The target was a W2 domain-containing protein from Mortierellaceae.

Target sequence: MAREIKTRSKLLKRFVTTEKHQRALLGGFERAIVESKTLMQKAPLILKAFYDNDIVDEEVILKWGEKPTKKYVSRESAKDVRTRVEPFLRWLAEAEEDSDEDSDEE

Starting antibody Fv, with heavy (HC) and light (LC) chains each numbered sequentially: VH: EVQLQESGPSLVKPSQTLSLTCSVTGDSITDADWNWIRKFPGNKLEYMGYIDAKGRTYYNPSLESRISITRDTSKNQYYLQLNSVTTEDTATYFCARIVEVFNIGYWGQGTTLTVSS VL: QAVVTQESALTTSPGETVTLTCRSSTGAVTKNDGANWVQEKPDHLFTGLIGGTSNRTPGVPARFSGSLIGDKAALTITGAQTEDEAIYFCALRYGRNWVFGGGTKLTVL

Backbone model:
Amino acid sequence: MAREIKTRSKLLKRFVTTEKHQRALLGGFERAIVESKTLMQKAPLILKAFYDNDIVDEEVILKWGEKPTKKYVSRESAKDVRTRVEPFLRWLAEAEEDSDEDSDEE
Amino acid sequence: EVQLQESGPSLVKPSQTLSLTCSVTGDSITDADWNWIRKFPGNKLEYMGYIDAKGRTYYNPSLESRISITRDTSKNQYYLQLNSVTTEDTATYFCARIVEVFNIGYWGQGTTLTVSS
Amino acid sequence: QAVVTQESALTTSPGETVTLTCRSSTGAVTKNDGANWVQEKPDHLFTGLIGGTSNRTPGVPARFSGSLIGDKAALTITGAQTEDEAIYFCALRYGRNWVFGGGTKLTVL
């Protein structure tokens, strides 16, 4: 899953451009991982792949993490997903210490 | 199976630049975060920094003025450069792959560097 | 500057359960510190056992487990084996940086 996301990242970025699109992608991610124990165990890797390949913005991931909802899966399952990825979400929130790296190297 | 192998000189003179290579097999360096860690005499480990799957870097602030980590994705290698070395840089240098987001899981065999006149 | 503290040495016997601990000078260790446990055997043979507090690296034997106990990270070896004699380092995350402890030498008699 994570390597497939990397391989297809340019295509995904062409169709996943707005915050609404990014939230819908995270919703599809929730549906996929609750159906598979293997994907649930790899949920942090998948979410990191979305971040690393600039498919989903940091701010969108953090907002998604704060509010489990029943839009895509049961609220209990939504909470389970966020619990599984919590250390990664915390890592993202703390990364602001070195924000200079992200801004103007182009 | 992922394997990491460090290579480079075993002896460098003070004020010179150390350059090390990590050769990776069994995985693409664009699929993970790749680290440099060194072990000093006396069992002290120091985290030096990483280059991530997209080529973004982080450096330990204690080394930030002297360190550079780069990669060549076509060779599946990443590199450590440490400028202006002193005898205090004598250590065994390891490359390592992050596994499962936070595990410093796969290590190379290490290469020992001595800084001496 | 953060300091990560471990027991300098512990002794156990084959079949016993032993717990190694990892303390931060900056406060209680939480799961967001990403606690790592790495094993060093002779000739600089490093193996990452645990990261993210309790997540076992693929291929690591199930007798190795990680947890939080009180304010510390802990590595528990349930049913220690003679081949588990090694130096065990913990590492804690501070932002994007890692700080290693001084290592615990485990002797299995």
């Amino acid at each position: 899953m994570a390597r497939e996301i990397k391989t297809r990242s340019k295509l995904l970025k062409r169709f996943v451009t707005t915050e609404k699109h990014q939230r819908a992608l995270l919703g599809g991610f929730e549906r996929a991982i609750v159906e598979s124990k293997t994907l649930m165990q790899k949920a942090p890797l998948i979410l990191k792949a979305f971040y690393d390949n600039d498919i989903v913005d940091e701010e969108v991931i953090l907002k998604w993490g704060e509010k489990p909802t029943k839009k895509y899966v049961s609220r209990e399952s939504a909470k389970d997903v966020r619990t599984r990825v919590e250390p990664f979400l915390r890592w993202l929130a703390e990364a602001e210490e070195d924000s200079d790296e992200d801004s103007d190297e182009e | 199976e992922v394997q990491l192998q460090e290579s480079g000189p075993s002896l460098v003179k003070p004020s010179q630049t150390l350059s090390l290579t990590c050769s990776v097999t069994g995985d693409s360096i664009t699929d993970a975060d790749w680290n440099w860690i060194r072990k000093f005499p006396g069992n002290k480990l120091e985290y030096m920094g990483y280059i991530d799957a997209k080529g973004r870097t982080y450096y330990n602030p204690s080394l930030e003025s002297r360190i550079s980590i780069t990669r060549d994705t076509s060779k599946n290698q990443y590199y450590l450069q440490l400028n202006s070395v002193t005898t205090e840089d004598t250590a065994t240098y390891f490359c390592a792959r992050i596994v499962e987001v936070f595990n410093i899981g796969y290590w190379g065999q290490g290469t020992t560097l001595t800084v001496s006149s | 500057q953060a300091v990560v503290t471990q027991e300098s040495a512990l002794t156990t016997s084959p079949g016993e359960t032993v717990t190694l601990t990892c303390r931060s000078s900056t406060g209680a260790v939480t799961k967001n510190d990403g606690a790592n446990w790495v094993q060093e055997k002779p000739d600089h043979l490093f193996t990452g056992l645990i990261g993210g507090t309790s997540n076992r690296t693929p291929g690591v034997p199930a007798r190795f487990s990680g947890s939080l106990i009180g304010d510390k990270a802990a590595l528990t070896i349930t049913g220690a084996q003679t081949e588990d004699e090694a130096i065990y380092f913990c590492a804690l995350r501070y932002g994007r940086n890692w700080v290693f402890g001084g290592g615990t030498k485990l002797t299995v008699l």

All structures and changes in binding described here were computed, and none was measured.

## Variant 1

Consider HC Thr30 to Trp, Asp31 to Arg, Lys54 to Asn and Thr57 to His. Relative to the starting design, predicted affinity fell sharply, and no reliable complex emerged. HC Lys54 had formed a salt bridge with target Asp54, which neutral Asn could not retain. HC Thr30 and Asp31 had brushed target Lys6, which might repel an incoming Arg, while HC Thr57 had no stable contact.

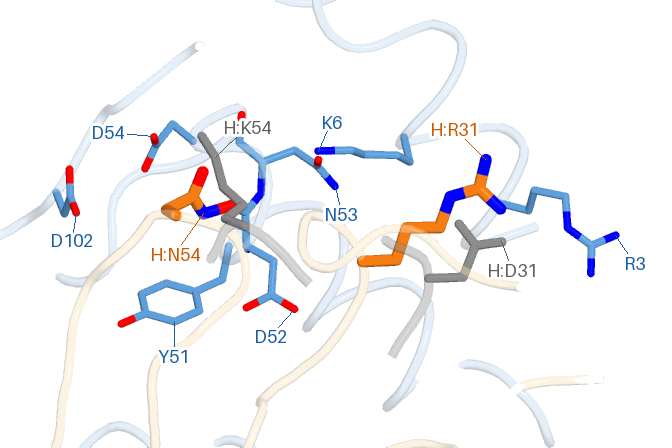
HC Lys54 to Asn and Asp31 to Arg near target Lys6 and Asp54, with old side chains gray, new ones orange and target residues blue. In every panel, a dashed line is a polar contact in that particular model; a bond that most other predictions lack is treated as absent in the text.

## Variant 2

Applied together, HC Val101 to Ile, HC Phe102 to Tyr and LC Asn32 to Tyr were predicted to be highly detrimental. HC Val101 had rested against target Pro44, Leu45 and Lys48, HC Phe102 against target Pro87, Phe88 and Trp91, and LC Asn32 against target Arg90. Each replacement added bulk, so crowding was plausible, but the model gave no dependable pose to inspect.

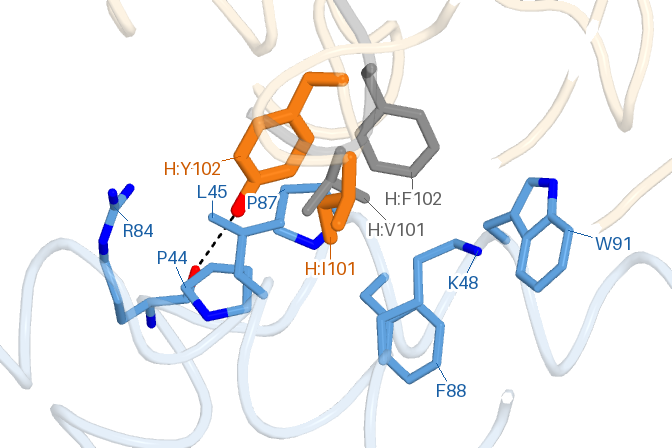
HC Val101 to Ile and Phe102 to Tyr beside target Pro44, Leu45, Phe88 and Trp91.

## Variant 3

Incorporating HC Tyr58 to Ile, LC Asn32 to Gly and LC Gly95 to Asn left predicted affinity about the same. HC Ile58 reached target Ala95, LC Asn95 grazed target Glu94, and LC Gly32 exchanged packing on target Arg90 for a backbone hydrogen bond. As the pose shifted, HC Tyr50 gained target Trp91 and HC Val101 gained target Phe88, but HC Phe102 lost Trp91. The changes may have canceled, and none was kept.

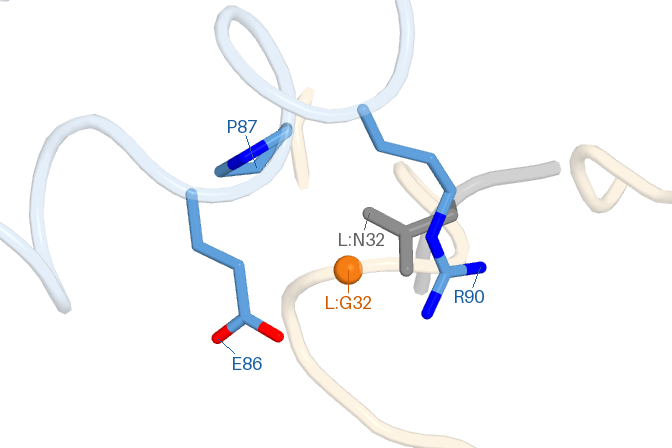
LC Asn32 to Gly near target Glu86, Pro87 and Arg90.

## Variant 4

It seemed from the prediction that HC Asp33 to Glu, HC Phe102 to Ser and LC Arg93 to Ser were together very unfavorable, leaving no credible pose. The serines removed two large side chains from target Trp91, along with the LC Arg93 salt bridge to target Glu94. HC Glu33 kept the charge that had paired with target Lys48 but changed its reach.

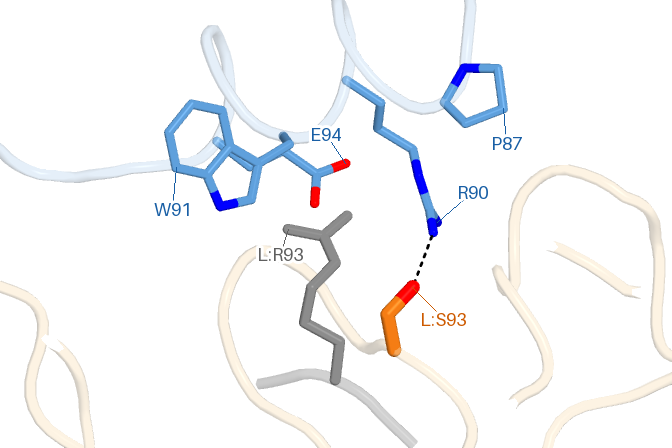
LC Arg93 to Ser near target Trp91 and Glu94.

## Variant 5

For HC Asp33 to Arg, HC Arg56 to Lys and LC Asn32 to Trp, the computed verdict was strongly detrimental, with the binding mode unresolved. HC Arg56 had only skimmed target Tyr51, and Trp added considerable bulk where LC Asn32 had met target Arg90. Reversing the charge facing target Lys48 was a likely cause, though it was not isolated here.

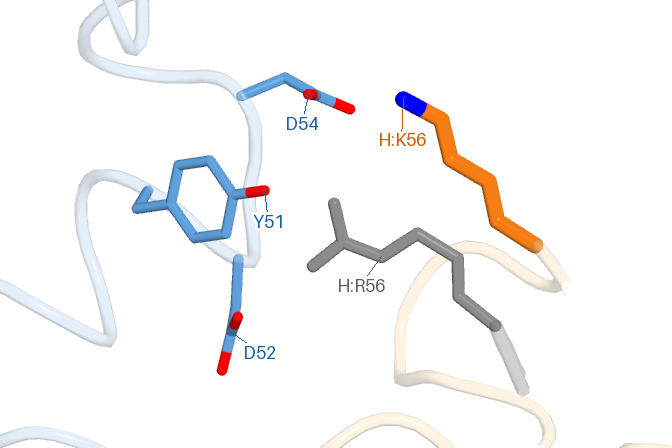
HC Arg56 to Lys near target Tyr51, Asp52 and Asp54.

## Variant 6

Consider HC Asp52 to Arg alone. Predicted affinity dropped far below that of the starting design, and the antibody could not be placed reliably. HC Asp52 had made no lasting target contact, so no lost interaction explained the result.

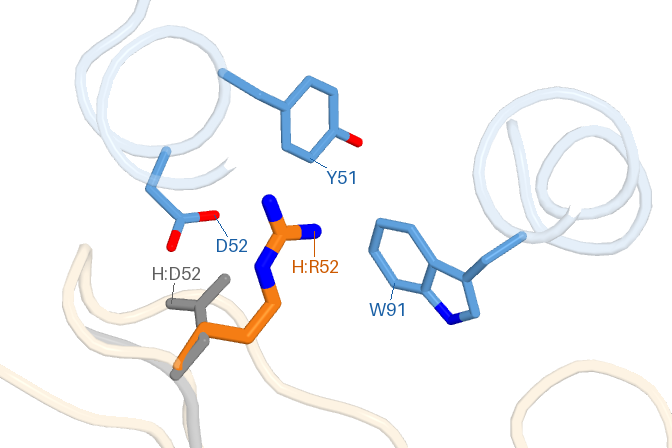
HC Asp52 to Arg, laid onto the earlier pose, near target Tyr51, Asp52 and Trp91.

## Variant 7

Applied to the starting design, HC Ala53 to Met was predicted to be neutral. Met packed against target Asp52, which Ala had not engaged, and a shifted pose paired HC Asp27 with target Arg3. The added contacts brought no clear advantage, and the starting design remained the current lead.

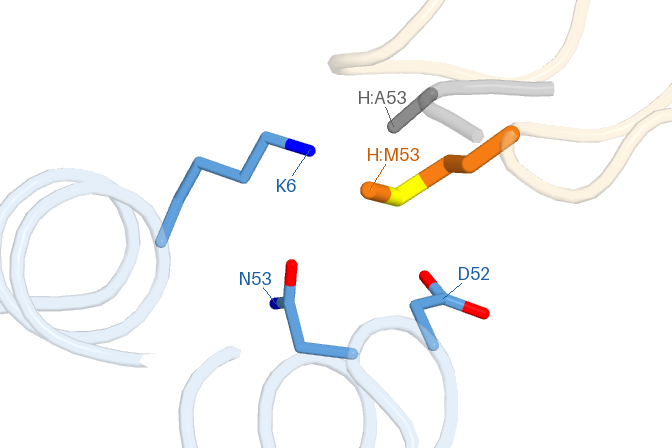
HC Ala53 to Met near target Lys6, Asp52 and Asn53.

## Variant 8

Incorporating HC Lys54 to Arg, LC Lys31 to Thr and LC Gly95 to Met scarcely altered predicted affinity. HC Arg54 preserved the salt bridge to target Asp54 and added packing on target Tyr51. In the shifted pose, LC Met95 lay against target Glu94 and LC Arg96 hydrogen-bonded to the target Ala95 backbone. Losing the LC Lys31 salt bridge to target Glu86 perhaps offset these gains, and the variant was set aside.

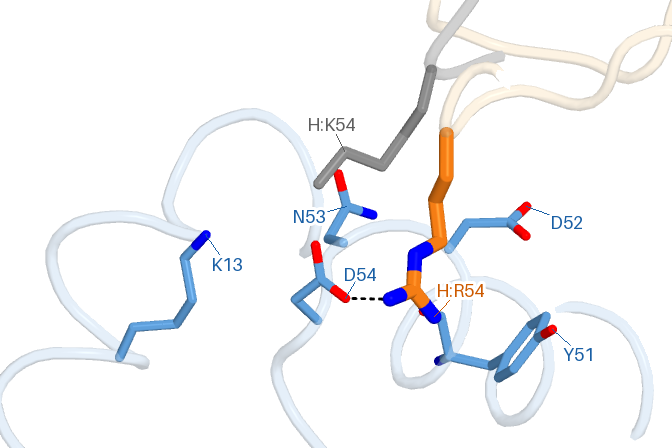
HC Lys54 to Arg beside target Tyr51 and Asp54.

## Variant 9

HC Thr30 to Ile, HC Asp33 to Pro, HC Glu100 to Leu and LC Gly95 to Val appeared very unfavorable to modeled binding, and no convincing complex formed. Three of these positions had touched the target lightly at most. HC Pro33, however, removed the charge paired with target Lys48 and would also constrain the loop backbone.

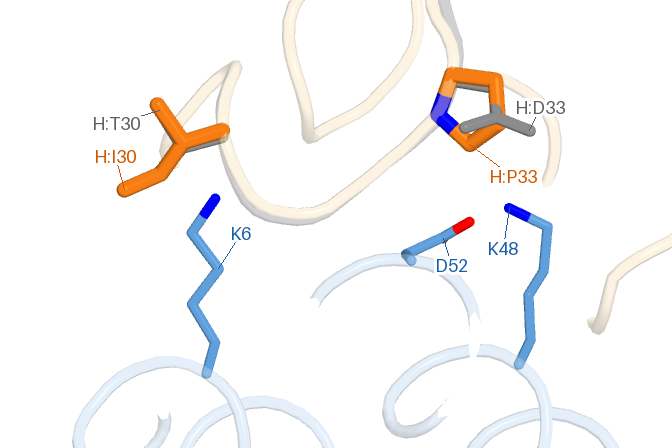
HC Asp33 to Pro and Thr30 to Ile, laid onto the earlier pose, near target Lys6, Lys48 and Asp52.

## Variant 10

For HC Ala53 to Val, the computed verdict was beneficial, and this variant became the current lead. Val packed against target Asp52, and neighboring HC Lys54 gained a hydrogen bond to the target Tyr51 backbone. Met had also reached Asp52 without benefit, suggesting that a compact, branched side chain fitted this space better than a long, flexible one.

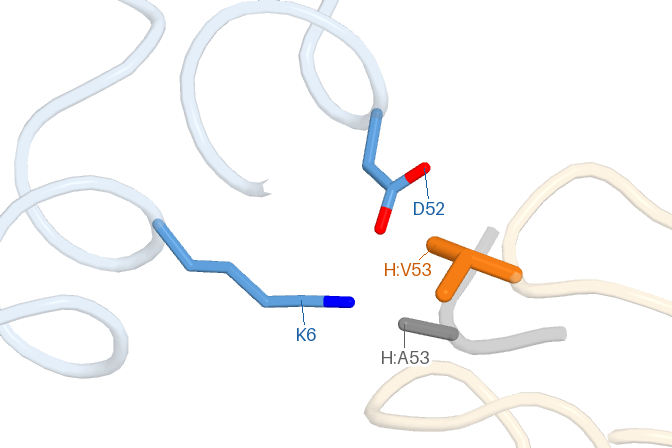
HC Ala53 to Val near target Lys6 and Asp52.

## Variant 11

Consider HC Asp52 to Arg, HC Glu100 to Gly, LC Gly34 to Ala and LC Asn55 to Asp. Predicted affinity rose above that of the current lead, and all four were carried forward. HC Arg52 packed on target Trp91, an aromatic partner well suited to Arg, while LC Arg96 lost that contact. LC Asp55 turned a glancing approach to target Arg84 into a salt bridge. HC Gly100 remained peripheral, and LC Ala34 had no stable target contact.

HC Arg52 had been strongly detrimental alone in Variant 6. Its effect therefore seemed to depend on HC Val53 or the accompanying replacements, and no single change could be credited.

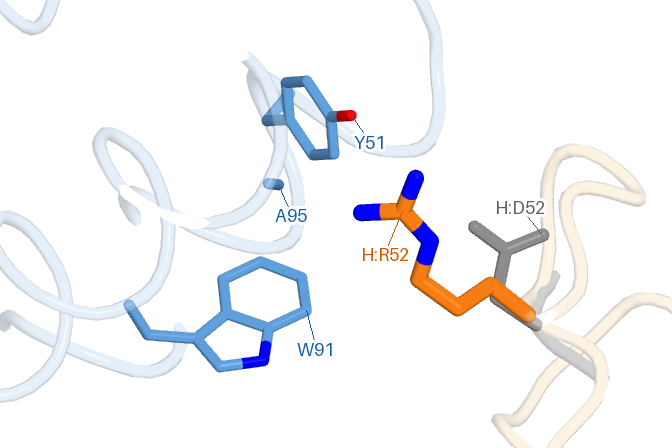
HC Asp52 to Arg near target Tyr51, Trp91 and Ala95.

## Variant 12

Applied to the current lead, HC Thr30 to Ala, HC Val101 to Ile, LC Gly95 to Asp and LC Arg96 to Leu were predicted to be detrimental. HC Ile101 kept the same partners as Val, while HC Ala30 lost a faint contact with target Lys6. LC Leu96 packed on target Trp91, Glu94 and Ala95 but surrendered a salt bridge to target Asp98. LC Asp95 also brought negative charge close to target Glu94, so poorer charge matching was a reasonable explanation.

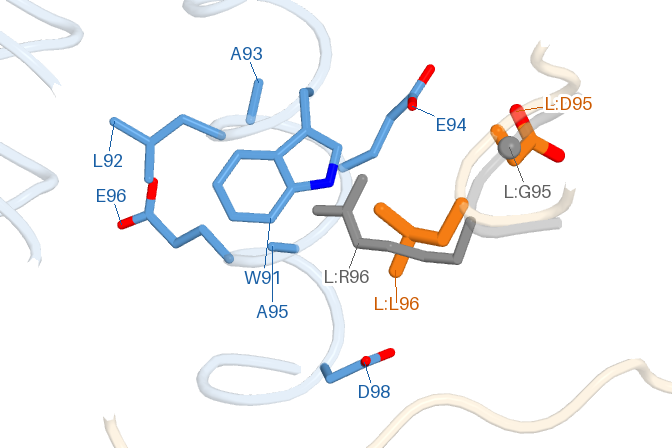
LC Arg96 to Leu and Gly95 to Asp near target Trp91, Glu94, Ala95 and Asp98.

## Variant 13

Incorporating LC Asn32 to Gly alone reduced predicted affinity. In the current lead, Asn had packed against target Glu86 and hydrogen-bonded to it, whereas Gly made only fleeting contacts. The pose shifted, and LC Lys31 lost its hold on target Glu86 and the Thr83 backbone. A new salt bridge between LC Asp33 and target Arg90 apparently did not compensate. The same replacement had been tolerated in Variant 3, but with other changes and before Asn32 had engaged Glu86.

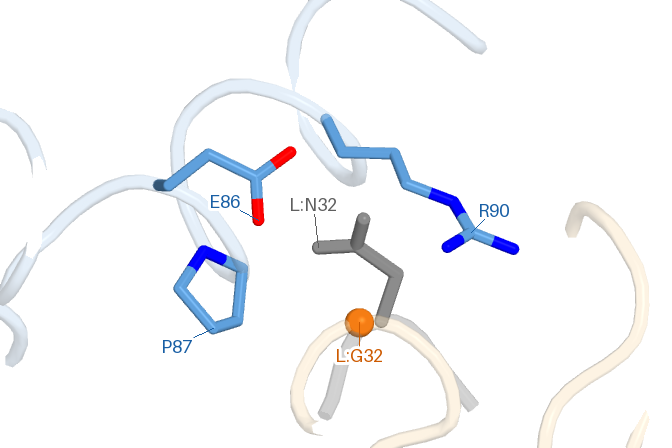
LC Asn32 to Gly beside target Glu86, Pro87 and Arg90.

## Variant 14

It seemed that HC Arg52 to Phe, Gly100 to Phe and Val101 to Met were together highly unfavorable to predicted binding. HC Phe52 still met target Trp91, which LC Arg96 regained, but HC Phe100 only grazed target Leu45. HC Met101 lost packing on target Leu45 and Lys48, and HC Phe102 lost target Phe88. HC Lys54 and LC Lys31 also lost their hydrogen bonds to the target backbone. The extra bulk may have disturbed the fit of the central loop.

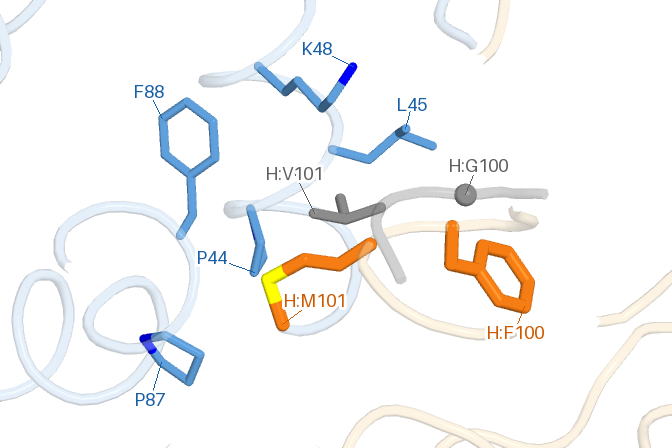
HC Val101 to Met and Gly100 to Phe near target Pro44, Leu45, Lys48 and Phe88.

## Variant 15

For HC Arg56 to Thr, HC Gly100 to Asn, LC Asp55 to Glu and LC Arg96 to Ile, the computed verdict was inconsequential, and the current lead stood. Despite a shift in pose, LC Glu55 maintained the salt bridge to target Arg84, and the HC replacements affected only marginal contacts. LC Ile96 still packed on target Glu94 but lost the bridge to target Asp98. That bridge thus looked dispensable, pointing to other causes for the decline in Variant 12.

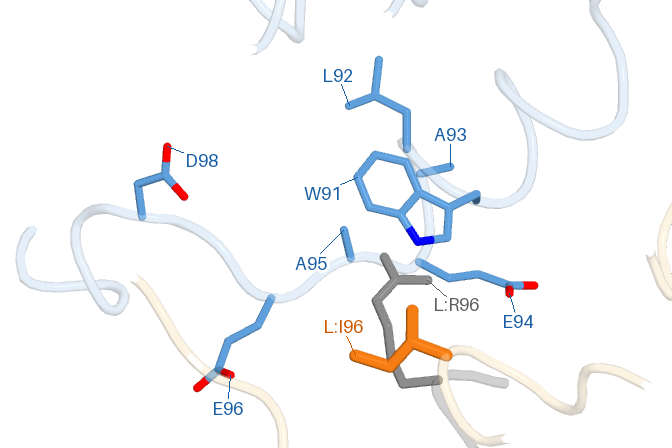
LC Arg96 to Ile near target Glu94 and Asp98.

## Variant 16

Consider HC Asp33 to Lys. Relative to the current lead, predicted affinity fell steeply, and no trustworthy pose remained. This single replacement turned the salt bridge with target Lys48 into a likely repulsion. Variants carrying Glu, Arg or Pro here had also fared very poorly, although alongside other changes.

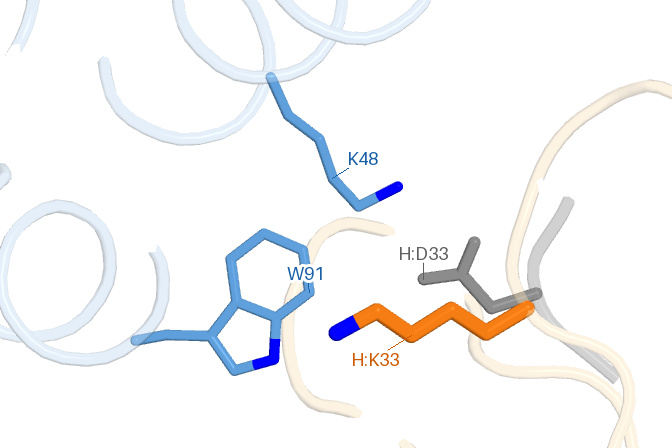
HC Asp33 to Lys, laid onto the earlier pose, near target Lys48 and Trp91.

## Variant 17

Applied together, HC Tyr58 to Gly, LC Asp33 to Asn and LC Tyr94 to Phe were predicted to be beneficial, and this variant became the current lead. None of these positions held a stable target contact before or after. The pose shifted, giving HC Arg52 a hydrogen bond to the target Trp91 backbone while HC Phe102 lost target Phe88. The benefit was presumably indirect, and the contacts did not reveal which replacement mattered.

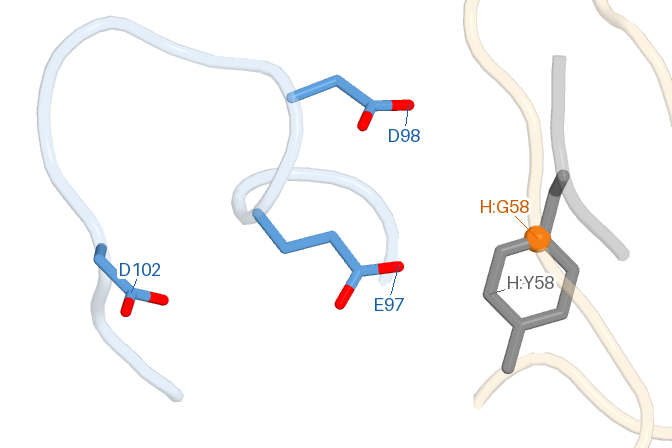
HC Tyr58 to Gly with target Glu97, Asp98 and Asp102.

## Variant 18

Incorporating HC Val53 to Ile lowered predicted affinity. Both residues packed on target Asp52, so the contacts did not explain the difference. Together with the results for Ala and Met, this suggested a narrow size preference centered on Val.

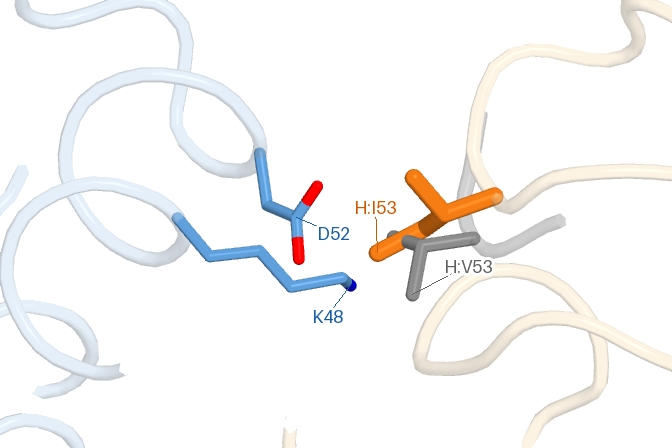
HC Val53 to Ile near target Lys48 and Asp52.

## The final design

Variant 17 was the best design overall, with a confidently modeled interface and far better predicted binding than the start. It carried HC Arg52, Val53, Gly58 and Gly100, and LC Asn33, Ala34, Asp55 and Phe94.

Final sequence: VH: EVQLQESGPSLVKPSQTLSLTCSVTGDSITDADWNWIRKFPGNKLEYMGYIRVKGRTGYNPSLESRISITRDTSKNQYYLQLNSVTTEDTATYFCARIVGVFNIGYWGQGTTLTVSS VL: QAVVTQESALTTSPGETVTLTCRSSTGAVTKNNAANWVQEKPDHLFTGLIGGTSDRTPGVPARFSGSLIGDKAALTITGAQTEDEAIYFCALRFGRNWVFGGGTKLTVL

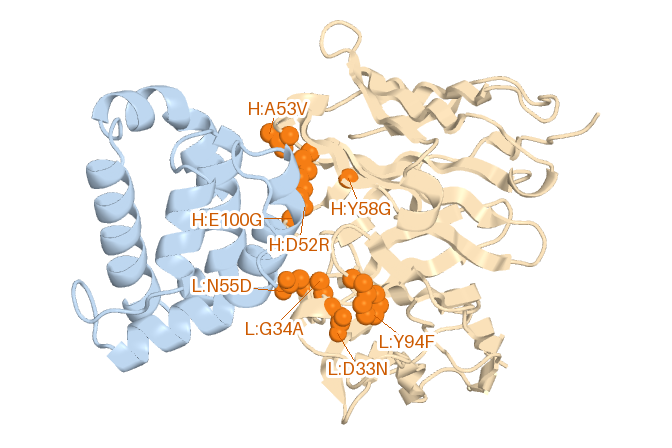
The final complex, with the target pale blue, the binder pale orange and side chains differing from the start as orange spheres.

The predictions favored a nonpolar core, with HC Val101 on target Pro44, Leu45 and Lys48, and HC Phe102 on target Pro87 and Trp91. HC Arg52 and LC Arg93 also packed on Trp91, although Arg52 was accepted only alongside other replacements.

Around this core, they favored matched charges: Asp at HC 33 for target Lys48, Lys or Arg at HC 54 for target Asp54, and LC Lys31 with hydrogen-bonding LC Asn32 for target Glu86. The final model also paired HC Asp31 with target Lys6 and HC Arg56 with target Glu58. At HC 53, Val was the preferred size against target Asp52.

The clearest things to avoid were positive charge at HC 33, Ile at HC 53 and loss of the LC Asn32 side chain once it engaged target Glu86. Combined replacements also cautioned, less directly, against bulkier residues at HC 100 to 102, stripping side chains from around target Trp91, and placing an acid beside target Glu94.